Reshaping a minibinder against a Kingella DUF2750 protein

The target is a DUF2750 domain-containing protein from Kingella, possibly just one domain of it: MLQNTATLEKRYQQFIQTICQNEQVFALKLPQQDQYAFLPSAHEEYEDGEPVGVVCFWSSAARARDCCREEWADYEIAAFGLAEFLESWCLMLAGDGLLIGAELDRNLFGWEAEPVDVLLDALDEFERIGKDIPRQYFDNIITLLERESRQILEDD

The starting minibinder is: MTEAERDLRALYESARRAPTDVEEGLIGILHDLIRAVEKHPENKDLMRTVLALLEEYKSGRKSLREAIAAMVEAMKAYIPVLEERRRRQ

A model of the two together, with the target as the first chain:
């Protein structure tokens, strides 16, 4: 069964809502290594023609576990607080030119998003629900928002 | 009054009520301004001004309170700029 863009976008919006509600994000990590589950992008390429790397995240351990098979069979679930995800992961992934793959199903279909768009969508969600954004260090968020602002101006 | 003018007035009113000594206020200004420029690209000149003020904060030339206050004043001053552009349309 093919999934369409609207279905993937709805799952992405639910991903944003769930991580903001629970303040937790999940990934798959090789034990004792700094290696997280990632895929080549279905849509984006670097200037040299290589697919952009997509690092994968889930809103629940159960959804992440559905993907612990085949090439990811040896991966274990890693959990992060939302503040760490927004402040550290989003900044690091943006700096490395990587995308976020959100809520992949067991067939590895999911929404691909730029890290700054995930941050902006999370900020929108906290405004909608009337909650303060969880934070440890504001400087990383300010850096990412500044980078996006300058990119918008350069797109003239 | 255009949608861009209404949205900028709302952004200004929200920003001027925010605490000036809190980094959360700065994040809110940048977030709201990014959304405002995405919706109305005529706000890009305001974004350039706000980014210059952010640099003054990061360099230590302005305190956080001074930078936020200057950003709020820039929003207020930009409203007539949008009104003039509407008149030329």
């Amino acid at each position: 069964m093919l999934q369409n863009t609207a279905t993937l976008e709805k799952r992405y919006q639910q991903f944003i809502q769930t991580i903001c509600q629970n303040e937790q994000v999940f990934a798959l990590k090789l034990p004792q290594q700094d290696q997280y589950a990632f895929l080549p992008s279905a849509h984006e390429e670097y200037e040299d023609g290589e697919p952009v790397g997509v690092v994968c995240f889930w809103s629940s351990a159960a959804r992440a576990r559905d993907c612990c098979r085949e090439e990811w069979a040896d991966y274990e679930i890693a959990a992060f607080g939302l503040a760490e995800f927004l402040e550290s992961w989003c900044l690091m992934l943006a700096g490395d030119g990587l995308l976020i793959g959100a809520e992949l199903d067991r067939n590895l279909f999911g929404w691909e998003a730029e890290p700054v768009d995930v941050l902006l969508d999370a900020l929108d969600e906290f405004e909608r629900i009337g909650k303060d954004i969880p934070r440890q260090y504001f400087d990383n968020i300010i850096t990412l928002l500044e980078r996006e602002s300058r990119q918008i101006l350069e797109d003239d | 009054m255009t949608e861009a003018e209404r949205d900028l007035r709302a952004l200004y009113e929200s920003a001027r009520r925010a605490p000036t000594d809190v980094e959360e206020g700065l994040i809110g200004i940048l977030h709201d301004l990014i959304r405002a420029v995405e919706k109305h690209p005529e706000n890009k000149d305001l974004m350039r001004t706000v980014l210059a003020l952010l640099e003054e904060y990061k360099s230590g030339r302005k305190s956080l309170r001074e930078a936020i206050a200057a950003m709020v004043e820039a929003m207020k001053a930009y409203i007539p700029v949008l009104e003039e552009r509407r008149r030329r349309q």

Every structure here, and every gain, loss or lack of change, is estimated by computation rather than measured.

What does E38R+Y78W do to the starting binder, whose Glu38 sits near the like-charged Glu148 of the target and whose Tyr78 makes no steady contact? The mutant ranks higher and becomes the template, the design on which further mutations are made and judged. Arg38 forms salt bridges with target Asp117 and Glu148, while Trp78 stays off the interface. Turning repulsion into attraction is the likely reason, though neither mutation is tested alone.

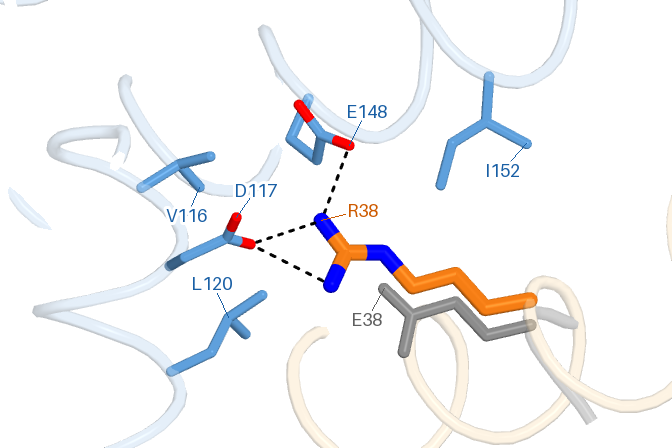
E38R near target Asp117 and Glu148, with the old side chain gray, the new one orange and target residues blue. These views use one predicted model apiece and draw its polar contacts as dashes; some don't hold up in repeat predictions, and the text doesn't count them.

Binder Ile34, on helix 2, rests against target Leu120, Leu145 and Glu148, and Lys58, on helix 3, pairs with Glu146. How does I34F+K58H fare? It ranks lower. Phe34 reaches target Val116, Ser149 and Ile152 but leaves Leu145, and His58 offers Glu146 a hydrogen bond in place of a salt bridge. Binder Glu24 also loses its bridge to target Arg135, so the weakened charge pairing may contribute.

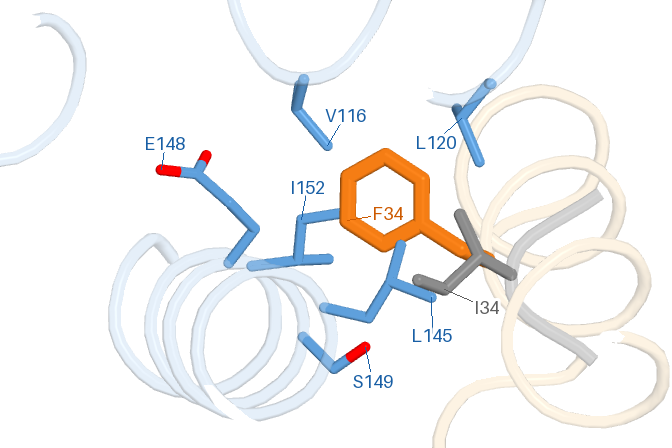
I34F among target Val116, Leu120, Leu145, Glu148, Ser149 and Ile152.

What about I27F+L54F, where binder Ile27 touches target Leu123, Ile141 and Ile142, and Leu54 lies against Glu146? The calculation strongly disfavors it. Phe27 adds target Phe138 and Leu145, and Phe54 adds Ile142, but binder His31 and Ile34 lose packing against Asp124 and Leu120, respectively. The rings may be too bulky to let the rest of helix 2 settle.

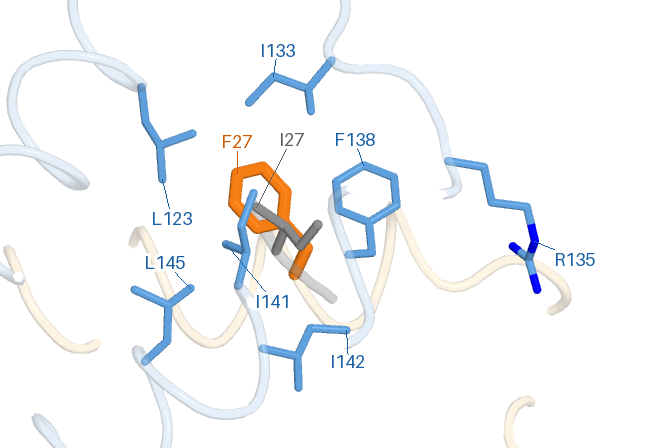
I27F beside target Leu123, Phe138, Ile141, Ile142 and Leu145.

How does I34F behave alone, replacing the binder isoleucine that meets target Leu120, Leu145 and Glu148? This mutant ranks far lower. The ring again trades Leu145 for Val116, Ser149 and Ile152, while binder Glu23, Leu26 and Ile27 each lose a hydrophobic partner. A large side chain here seems to unseat the start of the helix, so touching more of the target locally need not help.

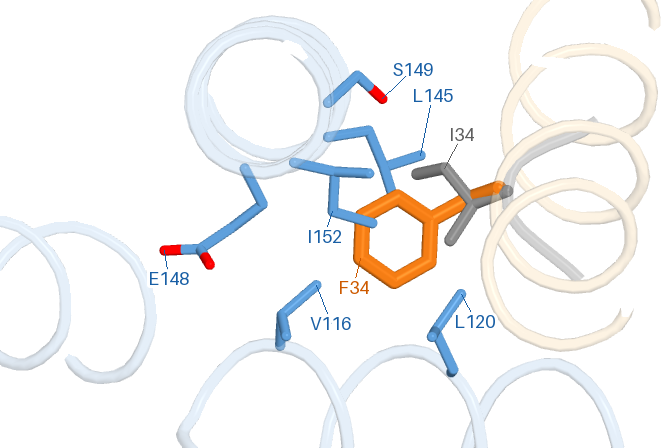
I34F on its own, with target Val116, Leu120, Leu145 and Ile152.

Binder Glu23 leans on target Phe138 and Ile142 near the like-charged Asp139, and Leu30 touches Leu145. Where does E23Q+L30I leave the design? It is expected to be a much weaker binder. Gln23 keeps only Phe138, Ile30 still meets Leu145, and binder Arg35 loses a hydrogen bond to the backbone of target Leu120. Removing an apparent repulsion does not pay in this pair.

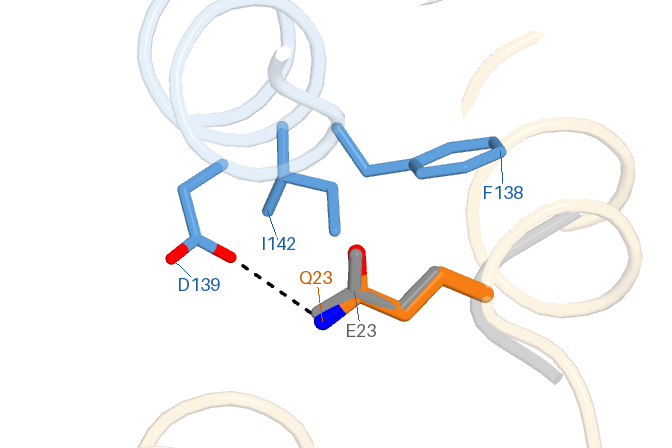
E23Q next to target Phe138, Asp139 and Ile142.

Does M75I matter, given that Met75 on binder helix 4 has no lasting contact with the target? The ranking is about the same, and the template is kept. Ile75 is also off the interface, which probably explains the indifference.

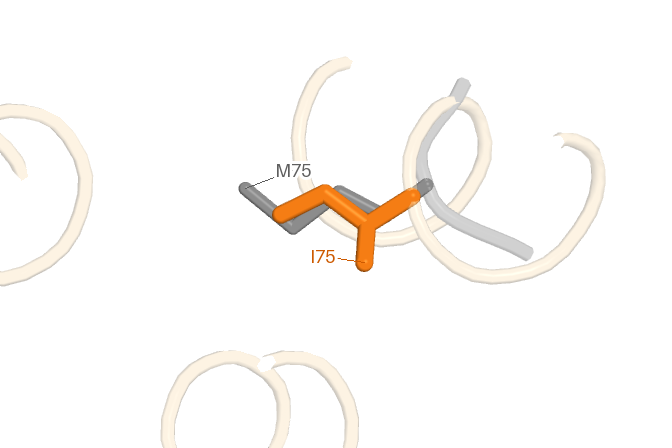
M75I, with no target residue near enough to draw.

Binder Leu26 covers target Ile142, while Arg35 bridges to Asp121 and Asp124 and both touches Leu120 and hydrogen-bonds to its backbone. What comes of L26N+R35Y? It ranks far lower, and the calculation cannot place it reliably on the target. Asparagine is a poor match for a hydrophobic surface, and tyrosine cannot form salt bridges; either could be responsible.

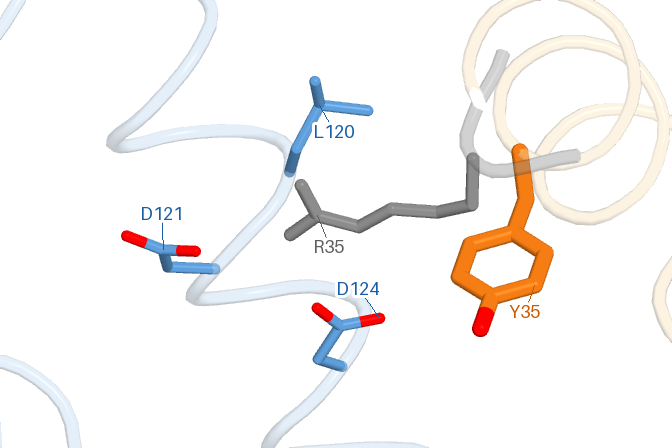
R35Y laid onto the template's pose, near target Leu120, Asp121 and Asp124.

And I34L+L51H, which changes the binder's contact with target Leu120, Leu145 and Glu148 along with the leucine lying on Ser149 and Arg150? The calculation disfavors it. Leu34 keeps the old partners and adds Ser149, and His51 keeps its own while hydrogen-bonding to that serine. Farther off, binder Asp21 and Glu23 pair with target Arg135, as Glu23 leaves Ile142 and Glu24 leaves Phe138. These contacts give no clear reason for the drop.

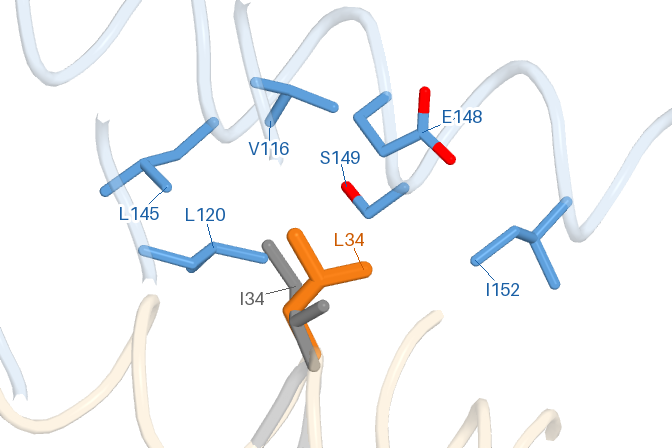
I34L with target Leu120, Leu145, Glu148 and Ser149.

What follows from E23W+L30V, with binder Glu23 starting against target Phe138 and Ile142, and Leu30 against Leu145? The result is expected to be a weaker binder. Trp23 touches only Phe138 despite its size, and Val30 retains Leu145. Binder Glu24 no longer lies against target Arg135 and Phe138, suggesting a looser fit at this end.

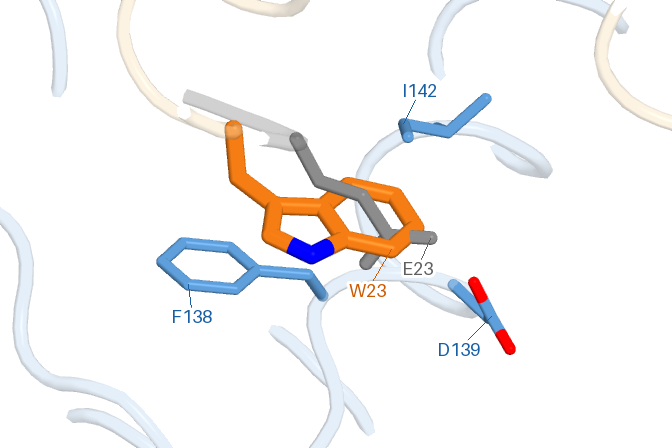
E23W beside target Phe138, Asp139 and Ile142.

What does E23Q do by itself to the binder position touching target Phe138 and Ile142, close to Asp139? It ranks far lower, so this mutation suffices for a large drop without L30I. Gln23 again holds only Phe138. The negative charge may be useful because target Arg135 is nearby, although Glu23 has no salt bridge to it in the template.

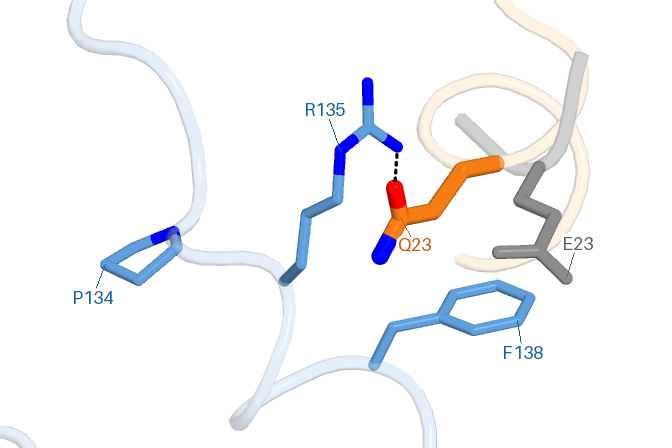
E23Q with the old binder laid onto the new pose, near target Pro134, Arg135 and Phe138.

Ala4, on binder helix 1, has no regular partner on the target, so what is the effect of A4V? The calculation has essentially no preference, and Ala4 stays. Valine finds no partner either, consistent with a position that has little say in the interface.

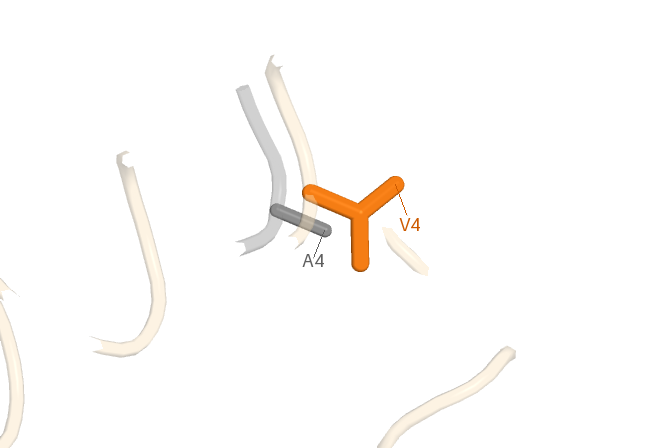
A4V, with no target residue within drawing range.

How does I34K+L51Q compare, when binder Ile34 sits on target Leu120, Leu145 and Glu148, and Leu51 on Ser149 and Arg150? It ranks lower. Lys34 forms salt bridges with target Glu114 and Glu148 but gives up both leucines, and Gln51 keeps only Ser149. Binder Ile27 and His31 also leave target Leu123. The new charge pairs apparently cannot repay the lost hydrophobic packing.

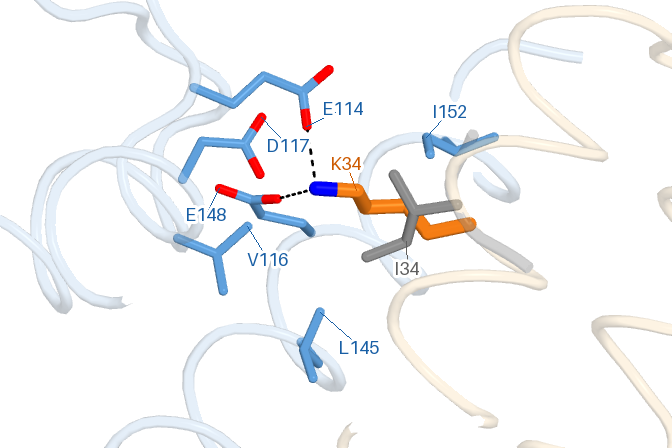
I34K with the old binder laid onto the new pose, near target Glu114, Leu145 and Glu148.

Binder Glu24 pairs with target Arg135 and touches Phe138, while Arg35 pairs with Asp121 and Asp124. What happens when E24K+R35E reverses both charges? The mutant is strongly disfavored, and no dependable bound arrangement emerges. Each new side chain would face its own kind of charge, a likely cause, though their separate shares are unknown.

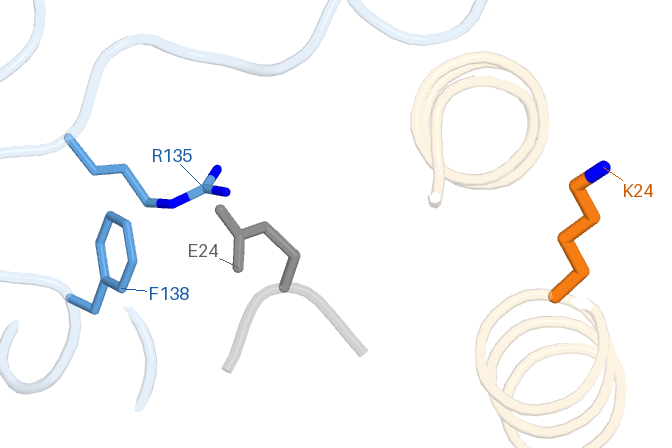
E24K laid onto the template's pose, beside target Arg135 and Phe138.

What of M47Q, at the helix 3 methionine that lies across target Ser149, Ile152 and Leu153? It is expected to be a far weaker binder, and its position on the target becomes uncertain. Glutamine is similar in length but polar, so this single mutation suggests that the patch needs a nonpolar partner.

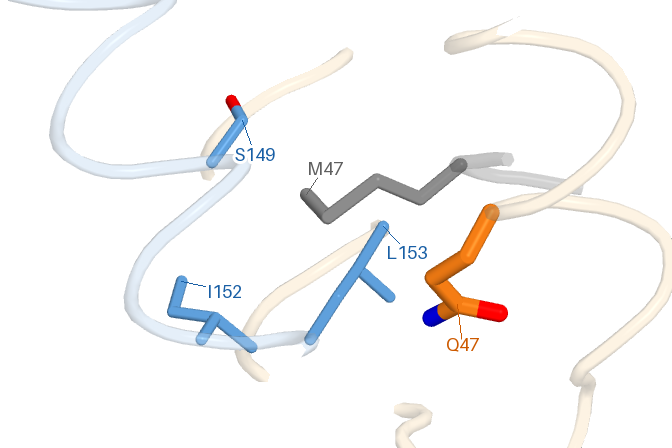
M47Q laid onto the template's pose, with target Ser149, Ile152 and Leu153.

Binder Ile27 nestles against target Leu123, Ile141 and Ile142. What changes when I27L moves the branch in its side chain? The calculation favors this mutant, and it becomes the template. Leu27 contacts target Phe138 and Ile141, while binder Asp21 and Glu23 gain salt bridges to Arg135 and Glu23 moves away from Asp139. Leucine may seat this end of the helix better, but the bridges cannot be the whole explanation, since they also appear with I34L+L51H.

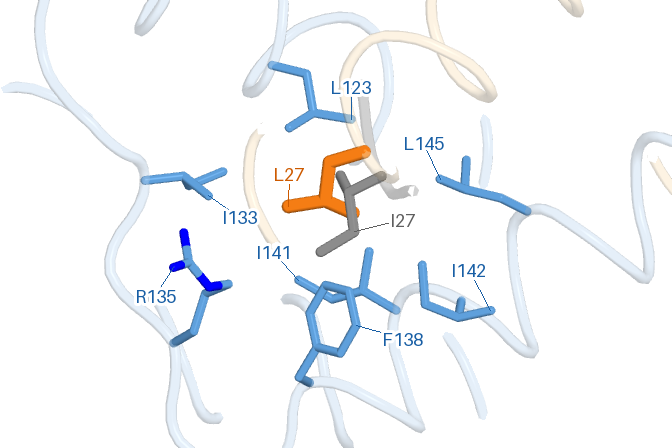
I27L among target Leu123, Arg135, Phe138, Ile141 and Ile142.

How does M47H+R48Y affect this template, where binder Met47 covers target Ser149, Ile152 and Leu153, and Arg48 touches Leu153? It ranks much lower. His47 hydrogen-bonds to Ser149 but loses Ile152, as does binder Lys44, while Tyr48 keeps Leu153. As with M47Q, a more polar residue at 47 may be the trouble, although Tyr48 could share the blame.

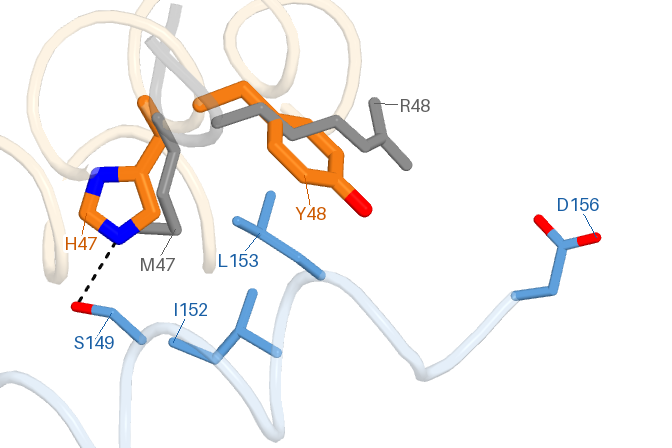
M47H+R48Y beside target Ser149, Ile152, Leu153 and Asp156.

The best design overall carries E38R+Y78W+I27L, ranks far higher than the start and has a confidently predicted interface: MTEAERDLRALYESARRAPTDVEEGLLGILHDLIRAVRKHPENKDLMRTVLALLEEYKSGRKSLREAIAAMVEAMKAWIPVLEERRRRQ

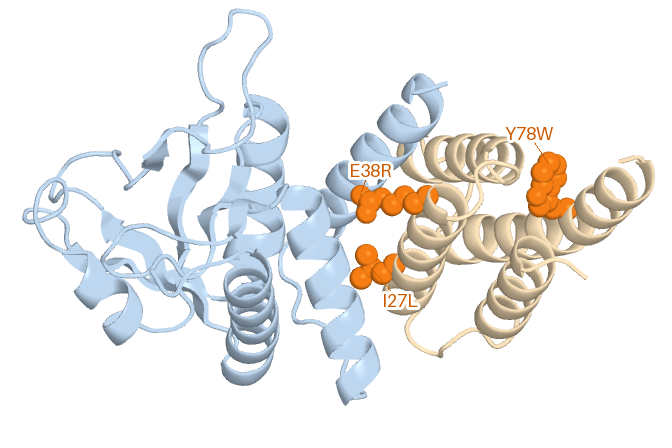
The final complex, with the target pale blue, the binder pale orange and side chains that differ from the start as orange spheres.

For this target, the predictions favor a nonpolar core of moderate-sized side chains on binder helices 2 and 3. Leu27 meets target Phe138 and Ile141, Ile34 meets Leu120 and Leu145, and Met47 covers Ile152 and Leu153. Binder leucines 26, 30, 51 and 54 fill out the face, though they are changed only in paired mutations.

Around that core, the predictions favor complementary charges. Binder Glu23 and Glu24, joined by Asp21, face target Arg135. On the acidic parts of the target, Asp121 and Asp124 take binder Arg35, Asp117 and Glu148 take Arg38, Glu146 takes Lys58, and Asp156 takes Lys44.

The clearest predicted things to avoid are phenylalanine at binder position 34 and glutamine at 23 or 47. Paired mutations also caution against added bulk at 27 and 54 and against reversing the charges at 24 and 35, while the modest swaps at 4 and 75, away from the interface, make little computed difference.